The target is thioredoxin from Halobacteria.

Target sequence: MSDSQSDSDLADIRAQKRSELKQKLTEDTEDTEDTGDDTTNNEATTAKTPTDPIHITSADEFNAAVTEHDVVLVDFYADWCGPCQMLEPTVKSLAAETAATVLKVDIDQHQSLAQQYQVRGVPTLLLFNDAETVEQIVGVRDESTLRSLIQQYTQ

Starting binder sequence: YDDLYREFRDFRRDYKRDPGDDRFLEEGERLLRKLRRAIRDARDDPEYYSMFLNMLYYLQRILDAIRRR

Predicted starting complex, target first:
């Protein structure tokens, strides 16, 4: 009996969790149905980590980004939110200088996503690792704090 | 609280379409009172408190602009 498959079992658990997150994300949006290819080197692997924040235009784009990238920082914001504007240079710097992929989600345009993640105030930052939420930050934080959190999940 | 967010969003949308309409002073002051009450009620919920406070500050700037006309 060999237990050399322990690493394989862990990888299977992580892949299953990514699939569960995708399905959970699609409960609040009816147009996110292409979640079946979360396992392999697809054509999207030719894309490098973006150096600018990505402004989300659909739940499908959000779900794909969270699944495709190892560490994702999501900035839930609104145009009427003054502190959100103060945070904008910080998240732009983090996108350019860290391995995290940065997404910006306008809660007025993506109410179902905000509801799904129980975002009740802005700004709210979510940090994803392996398609799981690992940190939730409500309010403004300085760049060094957010950078340290990102570095805990990037190597 | 979802009803209040929706009312604020509708006010903001309608004001942007016709900022010169005099009705927005009275409507905005009514909404401001609702926001102040919601802020008091949300003292133990920091996410809603912060959200309503941001809405309040935005609305106050709109009302100040209307009052200056």

All structures and outcomes here come from computational prediction, and none has been confirmed by experiment.

Round 1 sets Y to D at position 1, D to R at position 3 and Y to R at position 48 against the starting binder: predicted advantage to the variant. The model cannot place the starting binder reliably, but the variant settles on the target. R48, in helix 3, rests against target R120 despite their shared positive charge. The terminal D1 only grazes target Q115, and R3 in helix 1 makes no lasting contact. No single replacement can take the credit, and all three enter the parent sequence, the best design so far.

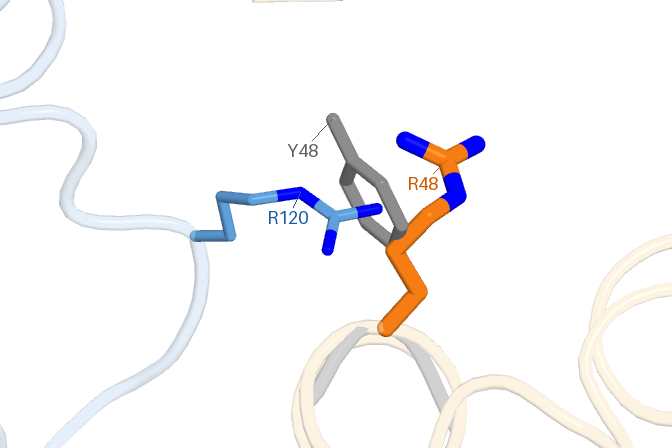
Y to R at position 48 beside target R120, with the old binder overlaid on the new pose, the old side chain gray, the new one orange and target residues blue. Dashes in these pictures mark polar contacts in a single prediction; the discussion ignores those that don't recur across predictions.

In round 2, E to R at position 26 is expected to leave affinity about the same. Neither side chain engages the target from this site in helix 2, which probably explains why reversing the charge matters so little. The parent sequence keeps E26.

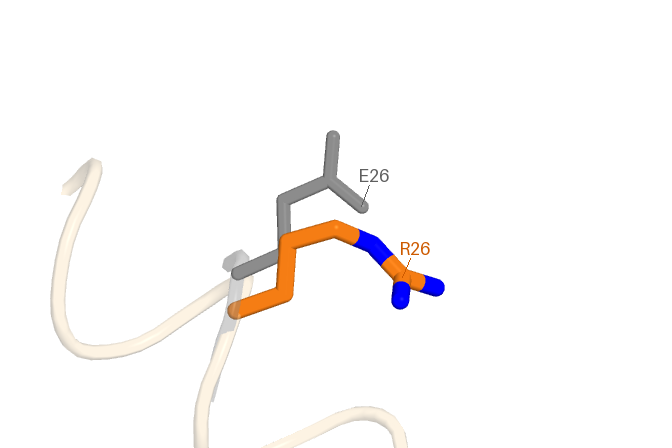
E to R at position 26, with no target residue near enough to draw.

Swapped into the parent sequence in round 3, D to P at position 1 does not appreciably alter predicted binding. Proline gives up the glancing contact with target Q115, which suggests that this end of the chain contributes little. D1 stays.

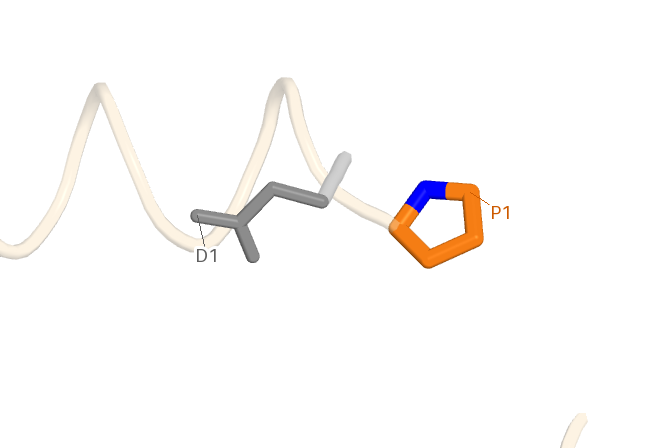
D to P at position 1, with the old binder overlaid on the new pose and no target residue within drawing range.

Round 4 concerns E to K at position 47: predicted binding worsens sharply. In helix 3 of the parent sequence, E47 forms a salt bridge with target R120 and lies against target V138. With lysine, the binder has no dependable placement. A likely cause is repulsion from the positive charge now facing R120, which may matter more than the missing bridge. E47 is retained.

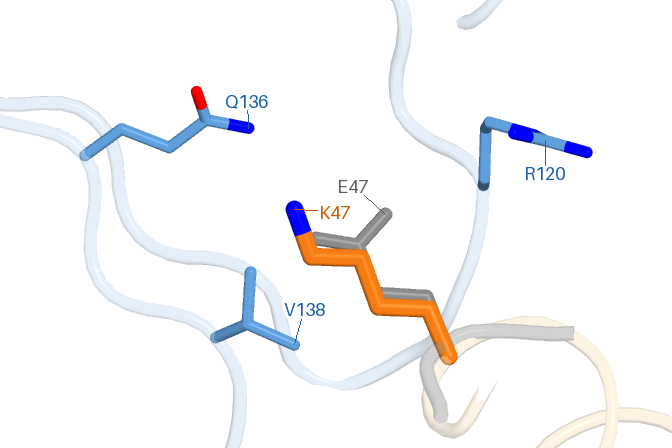
E to K at position 47, with target R120, Q136 and V138.

In round 5, relative to the parent sequence, R to Q at position 6 strengthens the predicted association. R6 in helix 1 has no persistent partner, whereas the shorter, neutral Q6 hydrogen bonds to target Q111. The pose also shifts. Binder R9 trades its hydrogen bond to Q111 for a salt bridge with target D108 and a hydrogen bond to that residue's backbone, while binder N54 gains a hydrogen bond to the backbone of target V122. The benefit may come from this whole rearrangement, and Q6 is carried forward.

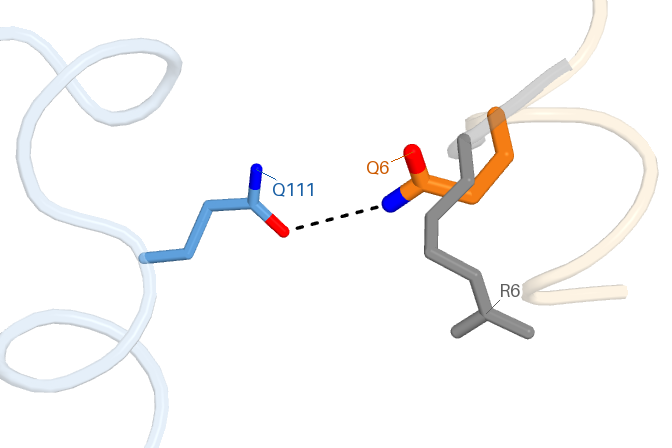
R to Q at position 6, shown with target Q111.

Round 6 compares Y to I at position 58 with the parent sequence: a large predicted advantage to the parent. Y58 in helix 3 lies against target W80, and the isoleucine variant cannot be positioned with confidence. A short, branched side chain presumably fails to cover the tryptophan as a broad aromatic ring does. Y58 stays.

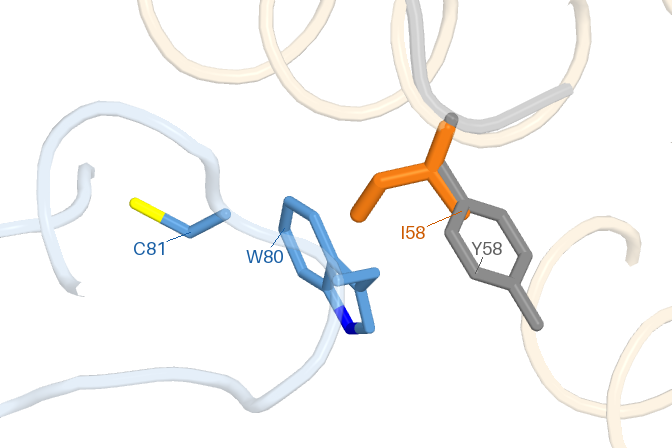
Y to I at position 58 near target W80 and C81, with the variant superimposed on the earlier pose.

In round 7, R to L at position 9 is expected to lower affinity. Leucine still touches target D108 from helix 1, but it can supply neither the salt bridge nor the backbone hydrogen bond of arginine. Farther away, binder N54 loses its contacts with target C81 and V122. Nonpolar contact seems a poor substitute for charge pairing here, and R9 is kept.

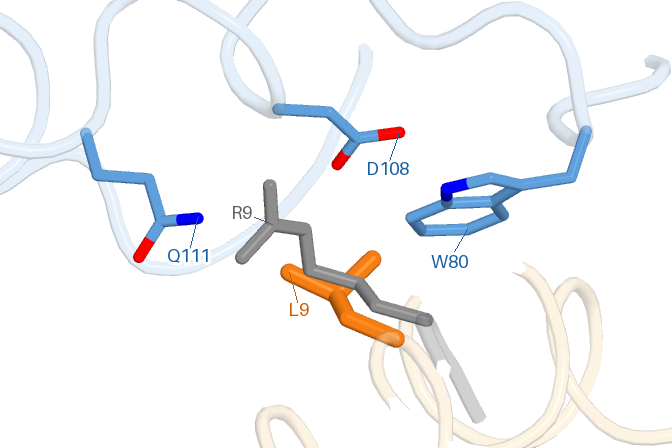
R to L at position 9, with target W80, D108 and Q111.

Swapped into the parent sequence in round 8, R to H at position 9 impairs predicted binding. Histidine also sits against target D108 without the salt bridge or hydrogen bond, and binder R48 no longer leans on target R120. Since histidine is polar but shorter and mostly uncharged, the site appears to need the reach and charge of arginine. R9 remains.

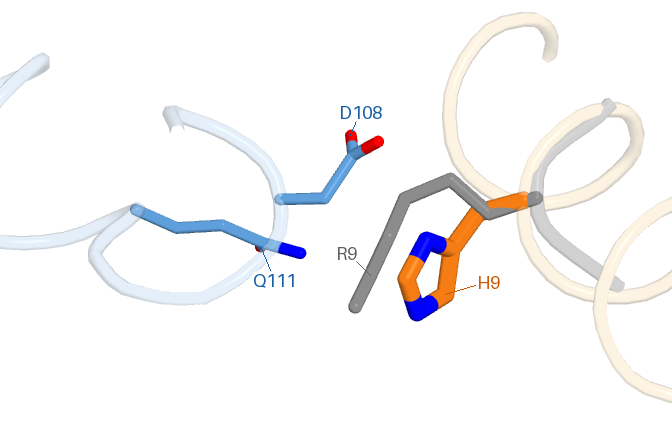
R to H at position 9, alongside target D108 and Q111.

Round 9 concerns R to G at position 12: predicted binding worsens greatly. R12 lies against target W80 and forms a salt bridge with target D108, while the glycine variant finds no reliable pose. The lost contacts need not be the cause, because glycine also makes the backbone more flexible and may destabilize helix 1. The parent sequence keeps R12.

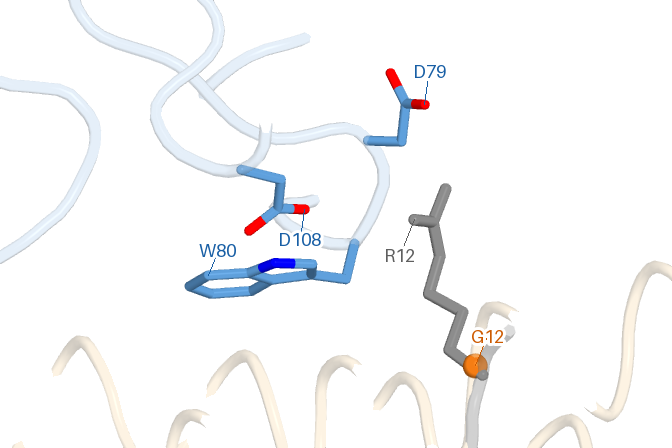
R to G at position 12, with target D79, W80 and D108.

In round 10, relative to the parent sequence, M to F at position 51 greatly strengthens the predicted association. From helix 3, methionine contacts target W80, I107 and G121. Phenylalanine keeps these and reaches target V122 as well, so its rigid ring probably fills this largely nonpolar patch better. Binder E47 and R48 gain hydrogen bonds to the backbones of target G121 and R120, respectively, and binder R9 presses against target D108. Binder N54 lets go of target C81 and V122. F51 joins the parent sequence.

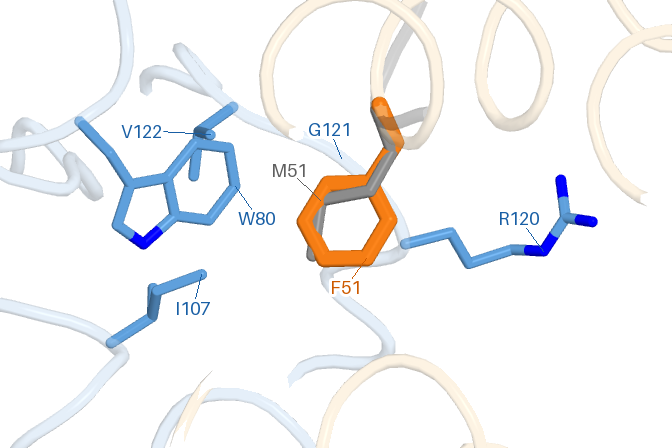
M to F at position 51, among target W80, I107, R120, G121 and V122.

Round 11 sets F to R at position 8, R to E at position 48 and F to Y at position 51 against the parent sequence: a large predicted advantage to the parent. The variant has no trustworthy placement. It puts a charge where F8 in helix 1 meets target W80, removes the arginine that holds target R120, and adds a hydroxyl to the ring in the nonpolar patch. Any of these could contribute, and this round cannot separate them. None is kept.

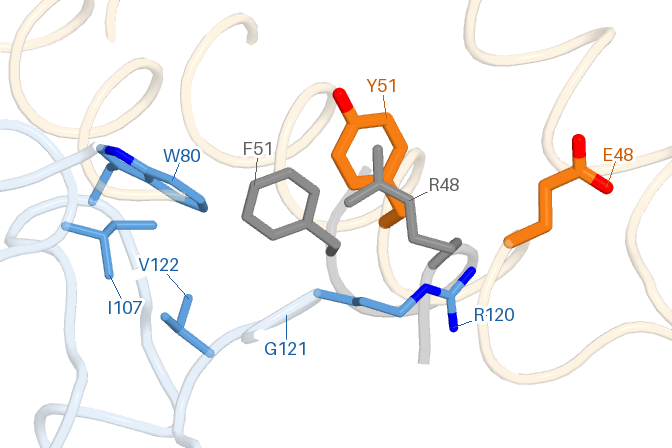
F to Y at position 51 and R to E at position 48 near target W80, I107, R120, G121 and V122, with the variant superimposed on the earlier pose.

In round 12, D to A at position 10 together with E to V at position 47 is expected to raise affinity. Position 10 has no regular target contact before or after, though alanine may steady helix 1. V47 still rests on target R120 and V138, but gives up the salt bridge to R120 and the hydrogen bond to the backbone of target G121. Those polar links are evidently dispensable in this variant, which supports the idea that lysine's charge is the trouble in round 4. Both replacements are carried forward, with their separate shares unknown.

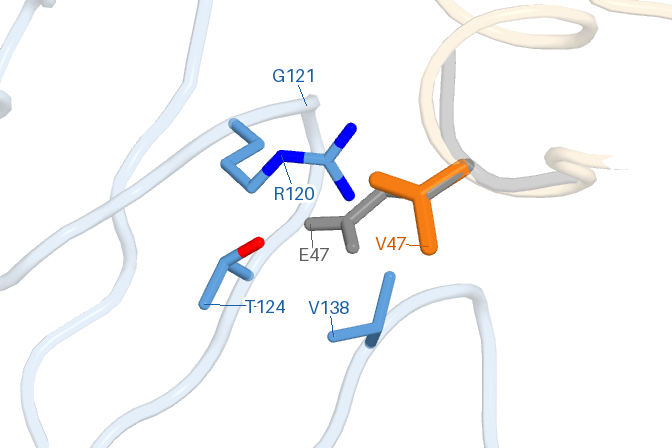
E to V at position 47, with target R120, G121, T124 and V138.

Swapped into the parent sequence in round 13, R to A at position 48 impairs predicted binding. R48 lies along target R120 and hydrogen bonds to its backbone, while alanine is too short to stay in touch. These contacts apparently outweigh the repulsion between the arginines, whose flat charged groups can stack in proteins. R48 stays.

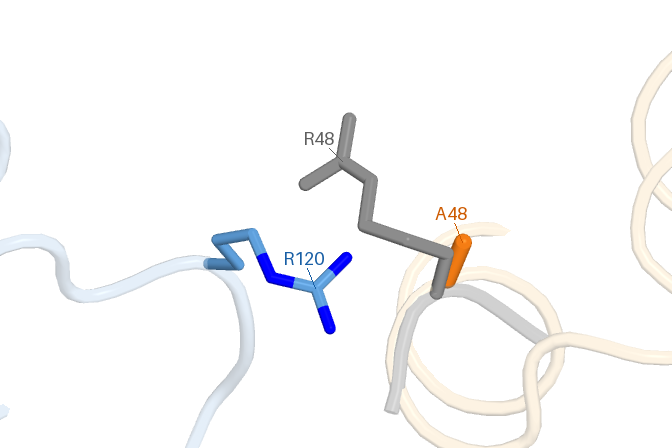
R to A at position 48, next to target R120.

Round 14 concerns N to L at position 54: predicted binding worsens sharply. N54 in helix 3 fits against target W80 and P83, and with leucine the model no longer places the binder reliably. Those neighbors might seem to suit a nonpolar residue, so the contacts alone do not explain the result. Leucine may be too bulky, or poorly matched to the nearby polar backbone. N54 is retained.

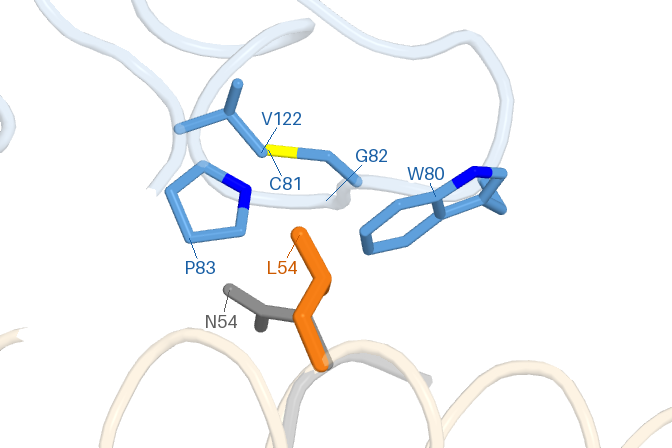
N to L at position 54 near target W80, C81, G82, P83 and V122, with the variant superimposed on the earlier pose.

In round 15, relative to the parent sequence, R to I at position 12 leaves the predicted association about the same. Isoleucine keeps neither the contact with target W80 nor the salt bridge to target D108. Binder Y5 now touches W80, perhaps compensating, while binder R9 comes away from target Q111. The contacts of R12 thus look expendable, and the glycine result more likely reflects a weakened helix. With no clear gain, R12 stays.

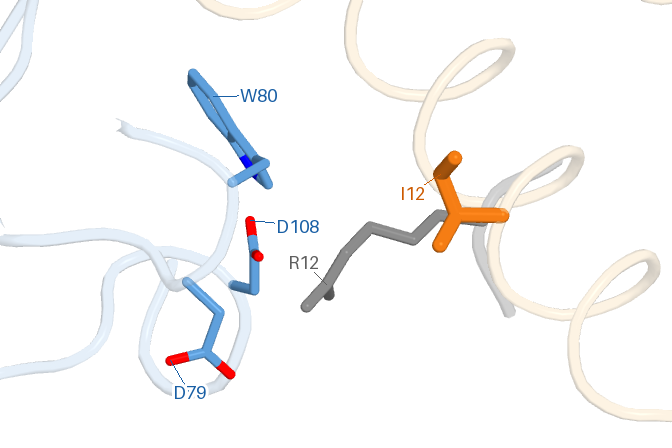
R to I at position 12, with target D79, W80 and D108.

Round 16 compares R to E at position 48, on its own, with the parent sequence: predicted advantage to the parent. Glutamate might be expected to pair with target R120, yet it makes no sustained contact. As with alanine, the loss of arginine's packing and backbone hydrogen bond is the likely cost. The drop is milder than in round 11, suggesting that the other replacements there add harm. R48 remains.

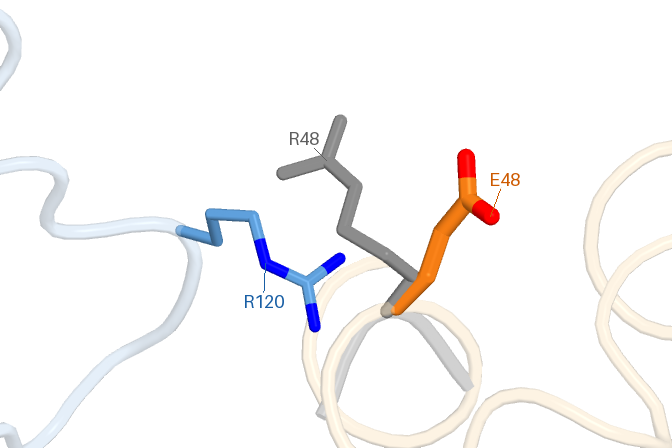
R to E at position 48, shown with target R120.

In round 17, F to L at position 51 is expected to lower affinity substantially. Leucine still meets target W80 and G121 but falls short of I107 and V122. Together with the methionine result, this implies that hydrophobicity is not enough and that the patch needs the size and shape of the phenyl ring. F51 is kept.

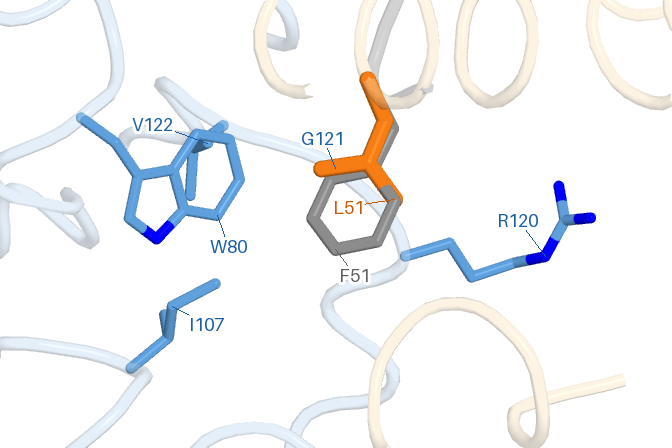
F to L at position 51, among target W80, I107, R120, G121 and V122.

The best design overall is the one from round 12, which has a confidently modelled interface and is predicted to bind far better than the start. It carries the new residues D1, R3, Q6, A10, V47, R48 and F51.

Final binder sequence: DDRLYQEFRAFRRDYKRDPGDDRFLEEGERLLRKLRRAIRDARDDPVRYSFFLNMLYYLQRILDAIRRR

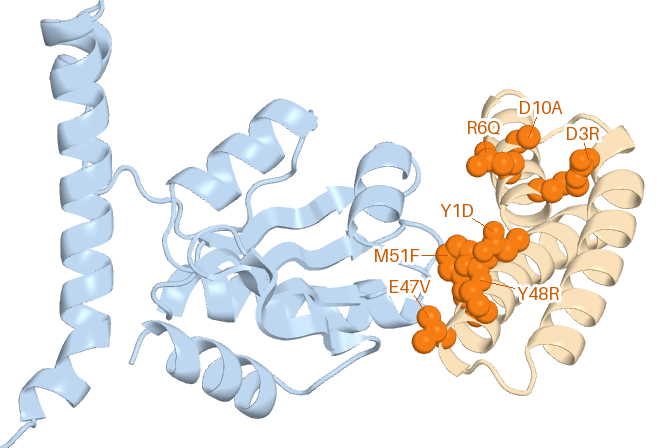
The whole final complex, with the target pale blue, the binder pale orange and side chains that differ from the start as orange spheres.

The predictions favor a binder whose helices 1 and 3 close around target W80, using F8, R12, F51, N54, M55 and Y58. Position 51 does best with phenylalanine, which also spans target I107, G121 and V122. Position 58 prefers an aromatic ring to isoleucine, and position 54 prefers the compact, polar asparagine to leucine.

Along helix 1, the predictions favor arginine at position 9 to pair with target D108 and glutamine at position 6 to hydrogen bond with target Q111. Binder Y5 adds hydrogen bonds to D108 and the backbone of target I107, though it is never varied. Around target R120, the favored arrangement has arginine at position 48 reaching the backbone and valine at position 47 lying against R120 and target V138, with binder D45, also never varied, supplying a salt bridge.

The replacements to avoid, on these predictions, are lysine at 47, glycine at 12, leucine at 51 or 54, isoleucine at 58, leucine or histidine at 9, and alanine or glutamate at 48. Positions 1 and 26 tolerate the changes tried, and position 12 accepts isoleucine despite losing its contacts.